Tuning a minibinder against a Haloterrigena BFN domain

The target is a BFN domain-containing protein from the archaeon Haloterrigena, and the sequence shown may be just one domain of it.

Target sequence: MQASIDAVRVAGTPEGPVPVVVLAVEDEDDVVPIFIGFNEATSIARGLEADDIGRPLTHDLLLDVMEELGSRIDHVVINEIEQREDGQGGTYIADLHVQTPRGETVIDARPSDSLALAARTNASIEVTEDVFTDGRDESEKFEQLEDIRNVSGDM

Starting binder, a 93-residue minibinder: SPLPYLRALLSEEELEAILARLTPEERRWFLAFINGEGFEPYDDLTEEEFEALVENVQRAFEENGMSSAMRSPFVEAMRAFYPRLLARRAARQ

Predicted structure:
């Protein structure tokens, strides 16, 4: 299923913000929320702001190295793996599809890293039907949350 | 502006389903937590009661078919909160 990064938002706790990246899914009203670390959320949000690069982050460096080696990201697939047999659903993984001079390769990655790279390259994002079925939630819940760009200052 | 609290991540139906699996005391503590009601609601909460609360909240999410991704921010925030509760109690002595 085709997806896009709708927002990077935060909920408040006594310990600080809890970030979530919200994936919009094509032709669906529900979203896929992915809870991630604050540094990863900041990197995704910075990647969405194409004109404000600032100092290079790790994801900027990674893309520079990939380009120097003649490679590019083609697309990202957010997938689910079953981690336990207790029926609690799985952990999200990402399949990072990379075009290299020697052909296409697929790299297992964290969803946060793959989304940070996709945000910088406009690579297409897909979620599997299992990820949507198990991870879908009401968009209204996340519309109530603050955008991370409003609480982080300069990125 | 203050950030919206964890309560925003639950529908009324989801919240009622979770609360139905908690004791009356656990409901009060969980509601106070997700609404960000400070430290006073927890004045008598013991370590044993805290561990039971976290375990029962996690089980309530699981039994209502909520993914590990959806319950994780609640459980992690609760576990991060408890050391601060202890530090506050120590500071008042």
């Amino acid at each position: 299923m085709q997806a896009s990064i709708d927002a990077v938002r935060v909920a408040g706790t006594p310990e600080g913000p809890v970030p979530v990246v919200v994936l919009a899914v094509e032709d669906e009203d529900d979203v896929v929320p992915i809870f991630i670390g604050f540094n990863e959320a900041t990197s995704i949000a910075r990647g969405l702001e194409a004109d404000d690069i600032g100092r290079p982050l790790t994801h900027d460096l990674l893309l520079d190295v990939m380009e120097e080696l003649g490679s590019r990201i083609d697309h990202v697939v957010i997938n689910e793996i079953e981690q336990r047999e207790d029926g609690q659903g799985g952990t999200y993984i990402a399949d990072l599809h990379v075009q290299t001079p020697r052909g296409e390769t697929v790299i297992d990655a964290r969803p946060s890293d793959s989304l940070a790279l996709a945000a910088r390259t406009n690579a297409s994002i897909e979620v599997t039907e299992d990820v949507f079925t198990d991870g879908r939630d009401e968009s209204e819940k996340f519309e109530q949350l603050e955008d991370i760009r409003n609480v982080s200052g300069d990125m | 502006s203050p950030l919206p609290y964890l309560r925003a991540l639950l529908s009324e139906e989801e919240l009622e389903a979770i609360l139905a699996r908690l004791t009356p005391e656990e409901r009060r503590w969980f509601l106070a937590f997700i609404n960000g009601e400070g430290f006073e609601p927890y004045d008598d909460l013991t370590e044993e009661e805290f561990e039971a609360l976290v375990e029962n909240v996690q089980r309530a999410f699981e039994e209502n078919g909520m993914s590990s991704a959806m319950r994780s921010p609640f459980v992690e925030a609760m576990r991060a909160f408890y050391p601060r509760l202890l530090a506050r109690r120590a500071a008042r002595q």

The site on the target includes the strands and connecting loop from V10 to V18, the strand residue F35, a stretch from Q83 to Y92, and helices and loops from D134 to V151. Every structure and binding outcome here comes from computation, with nothing measured. Each mutant is compared with the parent sequence, meaning the best design so far. Mutations always refer to the binder.

We begin with R71Q+F81M, both in binder helix 4. R71 hydrogen-bonds to target Q88, and F81 rests against target P14. The pair appears detrimental to predicted binding, and the mutant has no reliable pose. Aromatic rings stack well on proline, so methionine may be a poorer partner for P14, though the shorter side chain at 71 could also be responsible.

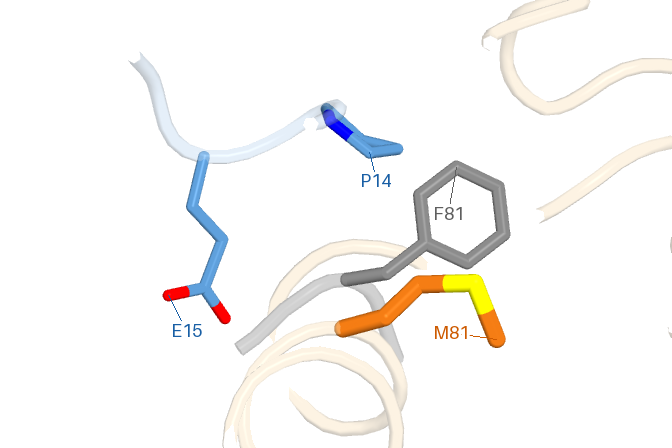
F81M beside target P14 and E15, with the old side chain in gray, the new one in orange and target residues in blue. Each close-up shows one of several predicted models, with close polar atoms joined by dashes; some don't hold up in repeat predictions, and the text doesn't count them.

Next comes L6S+L9M+E14L+S68N. Binder L6 touches target T13, while L9 lies against target F35, F142 and L145 and makes a backbone hydrogen bond to K141. Binder E14 forms a salt bridge with K141, and S68 grazes target Q88 and G90. Within the binder, these changes sharply decrease predicted affinity. No dependable pose emerges. Altering hydrophobic packing and a charge pair together leaves several possible causes.

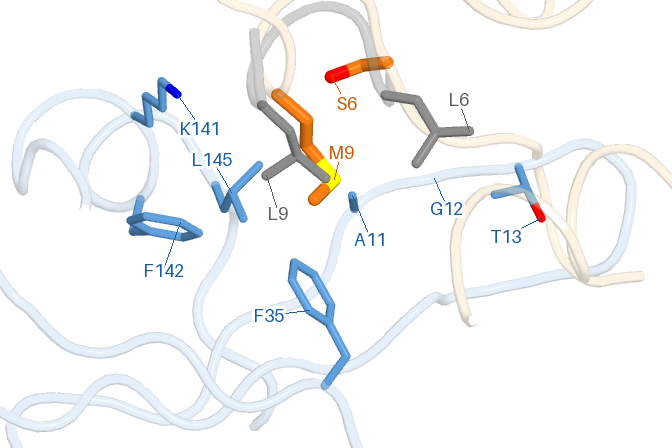
L9M and L6S overlaid on the parent pose, near target T13, F35, F142 and L145.

In E14I+S67T, binder E14 starts out paired with target K141 but also near the like-charged D137, and S67 only brushes target D134. Given these mutations, the binder is expected to bind much worse, and its placement becomes uncertain. Isoleucine removes the repulsion and the salt bridge alike, so the attraction may be the more valuable of the two.

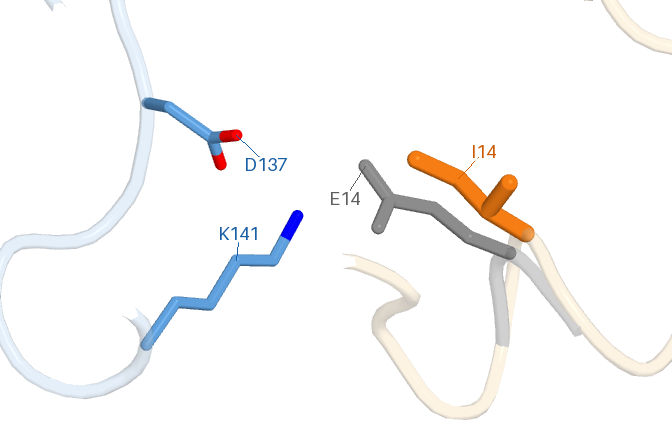
E14I overlaid on the parent pose, beside target D137 and K141.

L9N+S68T changes the binder leucine lying among target F35, F142 and L145, along with the serine near target G90. Our calculations indicate that it strongly disfavors complex formation, with no trustworthy pose. Asparagine is close to leucine in size, but burying its amide among hydrophobic side chains probably costs hydrogen bonds to water that nothing replaces.

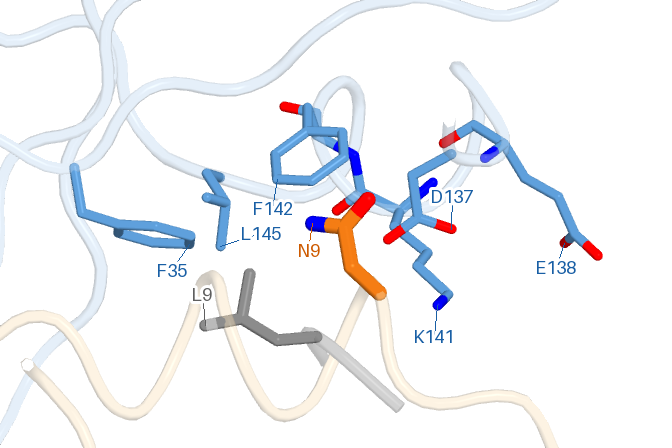
L9N overlaid on the parent pose, among target F35, K141, F142 and L145.

P4L+E14N involves binder P4, which packs against target L145 and shares a backbone hydrogen bond with target G12, plus the glutamate paired with target K141. These mutations severely compromise predicted affinity, and the binder's position is unresolved. Proline may hold this loop in shape for backbone pairing, although the missing charge at 14 is another plausible cause.

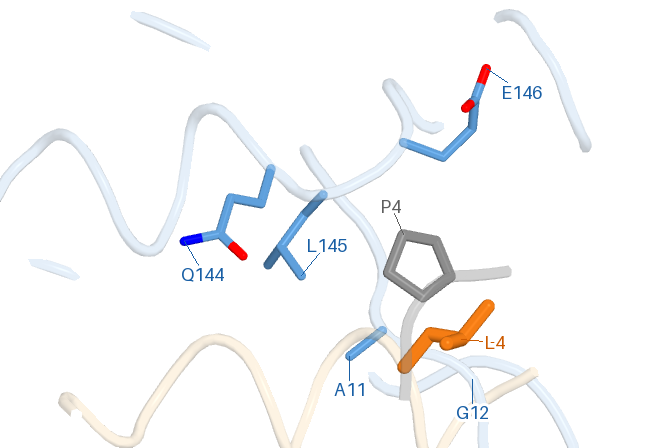
P4L overlaid on the parent pose, near target G12 and L145.

P4E+S67Y alters the same proline and the binder serine at the edge of target D134. My read of the prediction is probably a large loss in affinity. The model cannot place this mutant with confidence. Its E14 is intact, which strengthens the suspicion that P4 matters, but a bulky tyrosine at 67 might also interfere.

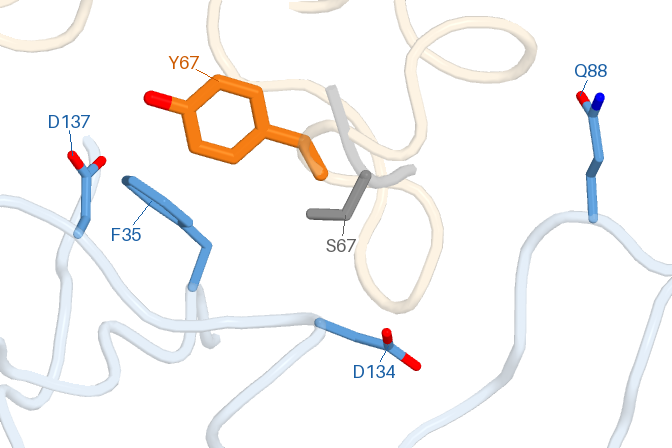
S67Y near target F35, Q88, D134 and D137.

L6A+S68E replaces the binder leucine against target T13 and the serine beside target Q88 and G90. The combination appears highly detrimental to predicted binding and gives no reliable pose. Alanine offers T13 less surface to pack on, while glutamate brings a charge toward a loop that already holds target D86. Either could contribute.

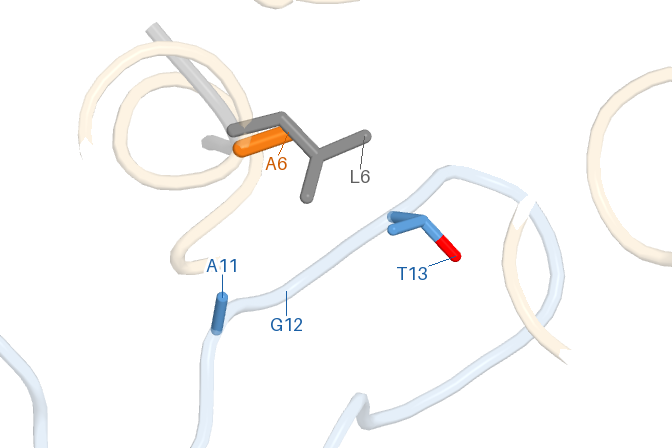
L6A near target A11, G12 and T13.

Now consider L3F+S11L+E14Q+S68K. Binder L3 contacts target G12, E146 and V151, S11 skims the K141 that E14 pairs with, and S68 sits near target G90. Within the binder, these changes greatly decrease computed affinity, leaving the pose in doubt. Glutamine keeps roughly the shape of glutamate without its charge, so the result fits a need for the salt bridge, though it cannot isolate one.

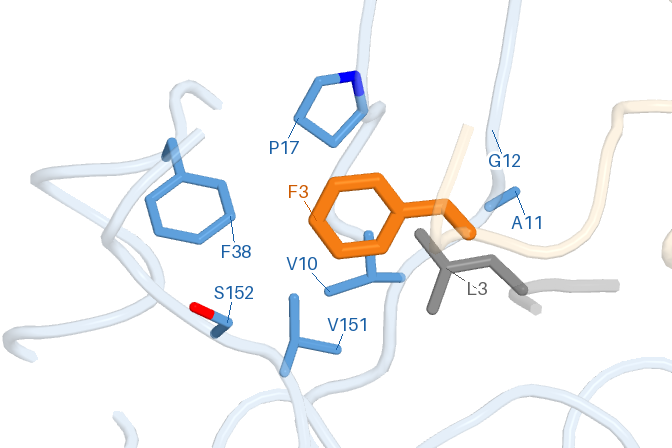
L3F near target V10, G12, P17 and V151.

In L3F+Y5F+A8M+R84I, binder L3 and Y5 both lie on target G12, with Y5 also touching T13, and A8 lightly meets target K141, Q144 and L145. Binder R84 forms a salt bridge with target E15 and a hydrogen bond to the P14 backbone. With these mutations, the binder is predicted to bind far worse. No convincing pose is found. Isoleucine cannot make the polar contacts of R84, and larger residues may crowd the binder's N-terminal loop.

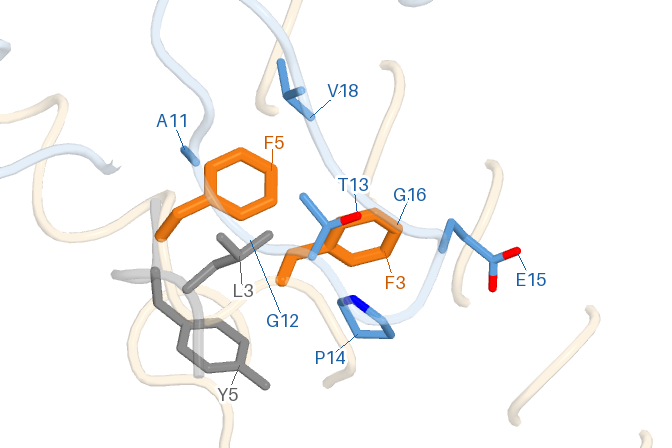
L3F and Y5F overlaid on the parent pose, along target A11 to V18.

L3A+E14L changes the binder leucine against target G12, E146 and V151, and the glutamate facing target K141. Our calculations indicate that it heavily disfavors complex formation, again without a settled pose. Both larger and smaller residues at 3 have now accompanied losses, hinting that leucine fits well, but the salt bridge is gone here too.

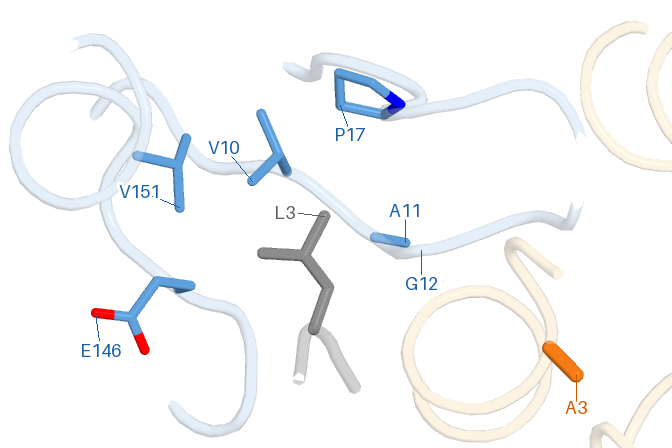
L3A overlaid on the parent pose, near target G12, E146 and V151.

S11T+P73F pairs binder S11, just within reach of target K141, with binder P73, which sits on target F35 from helix 4. These mutations greatly boost predicted affinity, and the mutant becomes the parent sequence. F73 reaches target V18 as well as F35, while T11 only grazes target E138 and K141. Elsewhere, binder S67 gains target G135 and M70 gains F142, whereas L9 loses F35 and A77 loses T13. Fuller coverage of the hydrophobic strand surface is the likeliest explanation, though the mutations are not tested separately.

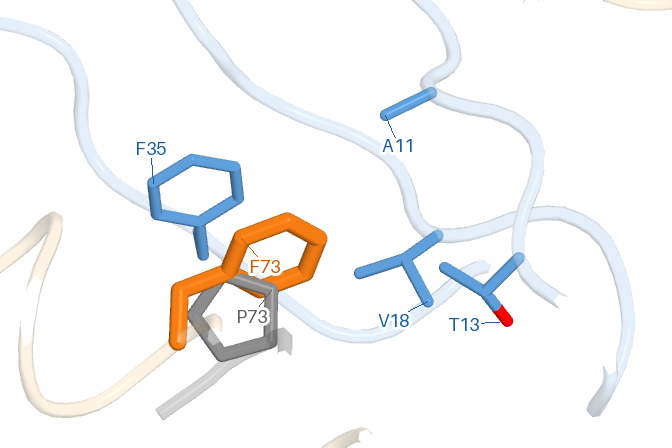
P73F near target A11, T13, V18 and F35.

L9F+R84F replaces the binder leucine now packed against target F142 and L145, and the arginine that engages target P14 and E15. My read of the model is probably a large loss in affinity. There is no dependable pose to inspect. Phenylalanine may be the wrong shape at 9, where methionine and asparagine also accompany losses, and at 84 it cannot donate a hydrogen bond.

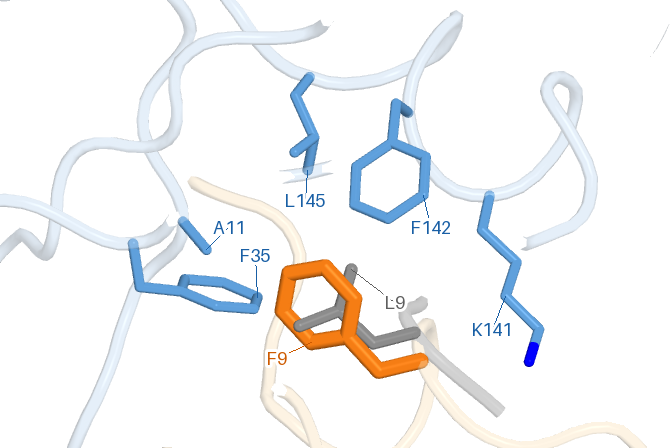
L9F among target F35, K141, F142 and L145.

In E62Y+M70R, binder E62 has only a glancing contact with target Q88, while M70 lies against target F35 and F142. The pair appears very detrimental to predicted binding, and the placement is unreliable. Arginine probably suffers from bringing a charge into a hydrophobic patch near target K141, though tyrosine's share is unknown.

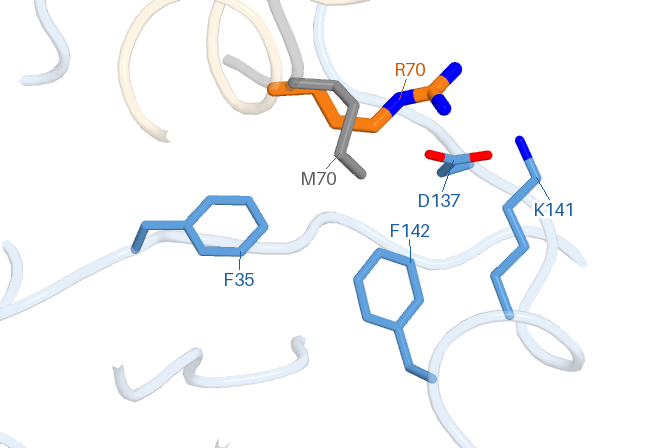
M70R near target F35, D137, K141 and F142.

E62R+F73M revisits the binder glutamate near target Q88 and the phenylalanine on target V18 and F35. Within the binder, these changes increase predicted affinity, so both pass into the parent sequence. M73 keeps both partners, suggesting that this spot needs hydrophobic reach and can do without a ring. R62 lightly touches target D86 and G87. Reversing the charge near an aspartate may help, but the contacts do not show which mutation earns the gain.

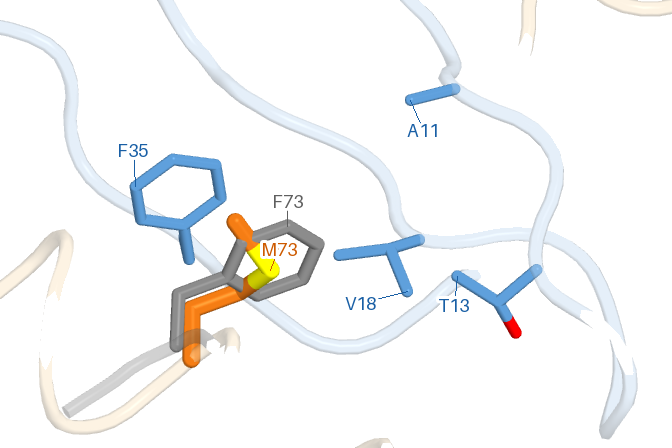
F73M near target V18 and F35.

L6Q+T11A changes binder L6, which now has a backbone hydrogen bond to target G12 besides packing on T13, and T11, which skims target E138 and K141. Given this pair, the binder is expected to bind much worse. Q6 keeps the same contacts, A11 grazes only K141, and binder M73 loses target V18. These modest shifts do not explain so large a drop, although serine, alanine and glutamine at 6 all accompany losses, suggesting that leucine's hydrophobic bulk matters.

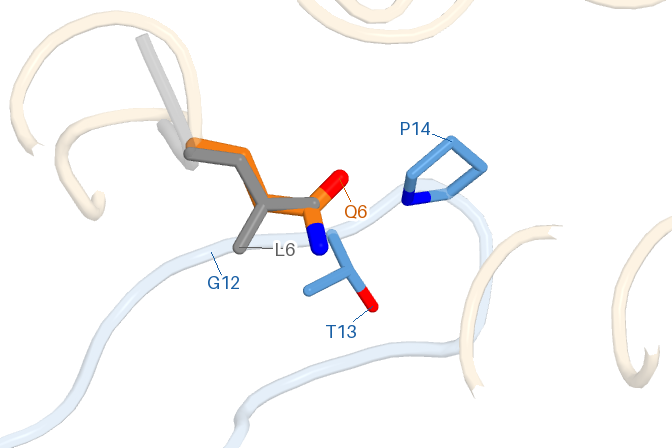
L6Q beside target G12, T13 and P14.

F33E+A77D alters binder F33, which rests on target P14 from helix 2, and A77, which lies at the fringe of target T13 and E15. Our calculations indicate that it strongly disfavors complex formation, and no credible pose results. An aromatic partner for P14 is gone, and the new acids probably repel E15.

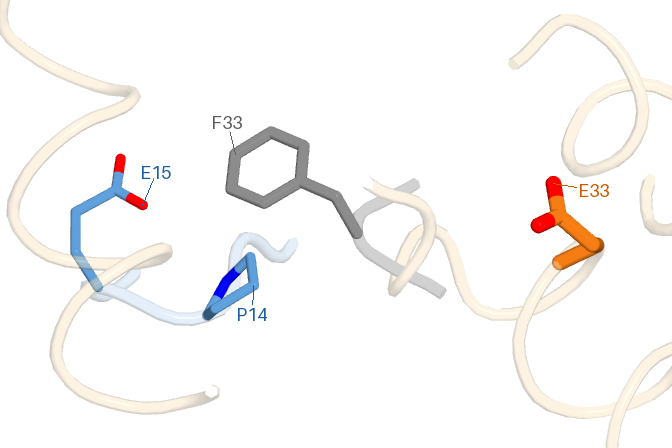
F33E overlaid on the parent pose, near target P14 and E15.

In A8V+W29Y+S68F+R84H, binder A8 brushes target K141, Q144 and L145, and W29 has no consistent target contact. Binder S68 now touches target G89 and hydrogen-bonds to the G90 backbone, while R84 hydrogen-bonds to the target P14 backbone and lies against E15. These mutations boost predicted affinity and are all carried forward. F68 spreads across target Q83, G89, G90 and T91, V8 packs on Q144, H84 hydrogen-bonds to E15, and Y29 still has no steady partner. Binder L9 gains packing on K141, while Y5 loses T13 and S67 loses G135. Glycines leave the backbone exposed, so a flat ring may suit that surface better than the polar replacements tried at 68, but the credit cannot be divided.

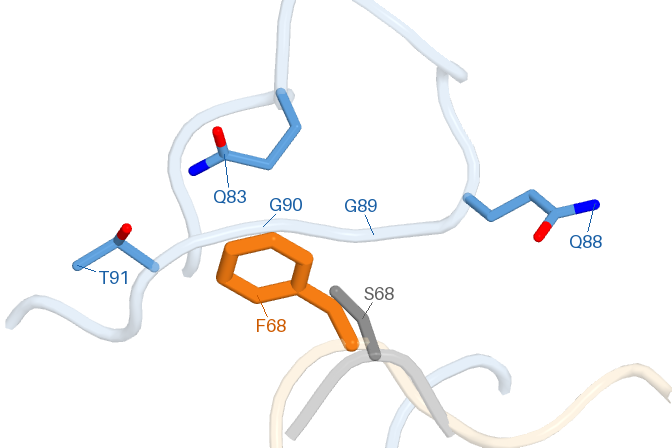
S68F near target Q83, G89, G90 and T91.

That mutant is the best design overall, with a confidently modelled interface and predicted binding far better than at the start. It carries A8V+S11T+W29Y+E62R+S68F+P73M+R84H.

Final binder sequence: SPLPYLRVLLTEEELEAILARLTPEERRYFLAFINGEGFEPYDDLTEEEFEALVENVQRAFRENGMSFAMRSMFVEAMRAFYPHLLARRAARQ

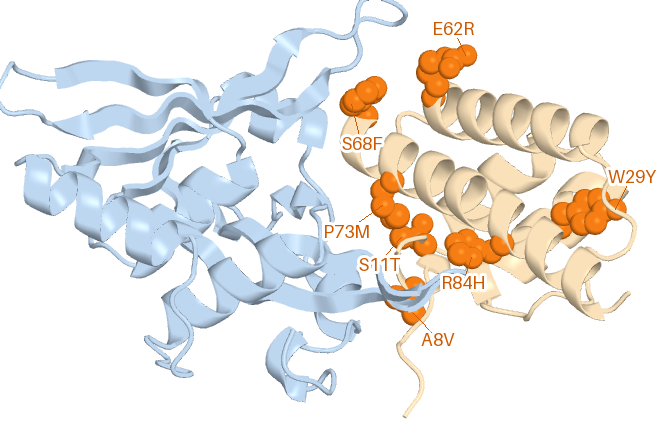
The final complex, with the target in pale blue, the binder in pale orange and side chains that differ from the start as orange spheres.

What does this target want? Since mutations always come in groups, each preference is an inference. The predictions favor keeping the binder's N-terminal loop, with L3, P4 and L6 along the target strand around G12, the backbones of P4 and L6 hydrogen-bonded to it, and L9 against target F35, F142 and L145. They also favor an acid at binder 14 to pair with target K141.

From binder helix 4, they favor M70 on target F35, methionine or phenylalanine at 73 to span V18 and F35, and phenylalanine at 68 over G89 and G90. Binder A69 sits on target Y92. Around target P14 and E15, they favor aromatic rings at binder 33 and 81 and a hydrogen-bond donor at 84, while arginine at 62 appears to suit target D86.

The predictions argue against replacing binder L3, P4, L6 or L9, neutralizing E14, putting a charge on the hydrophobic patch at target F35, placing acids near target E15, or making binder 84 purely hydrophobic.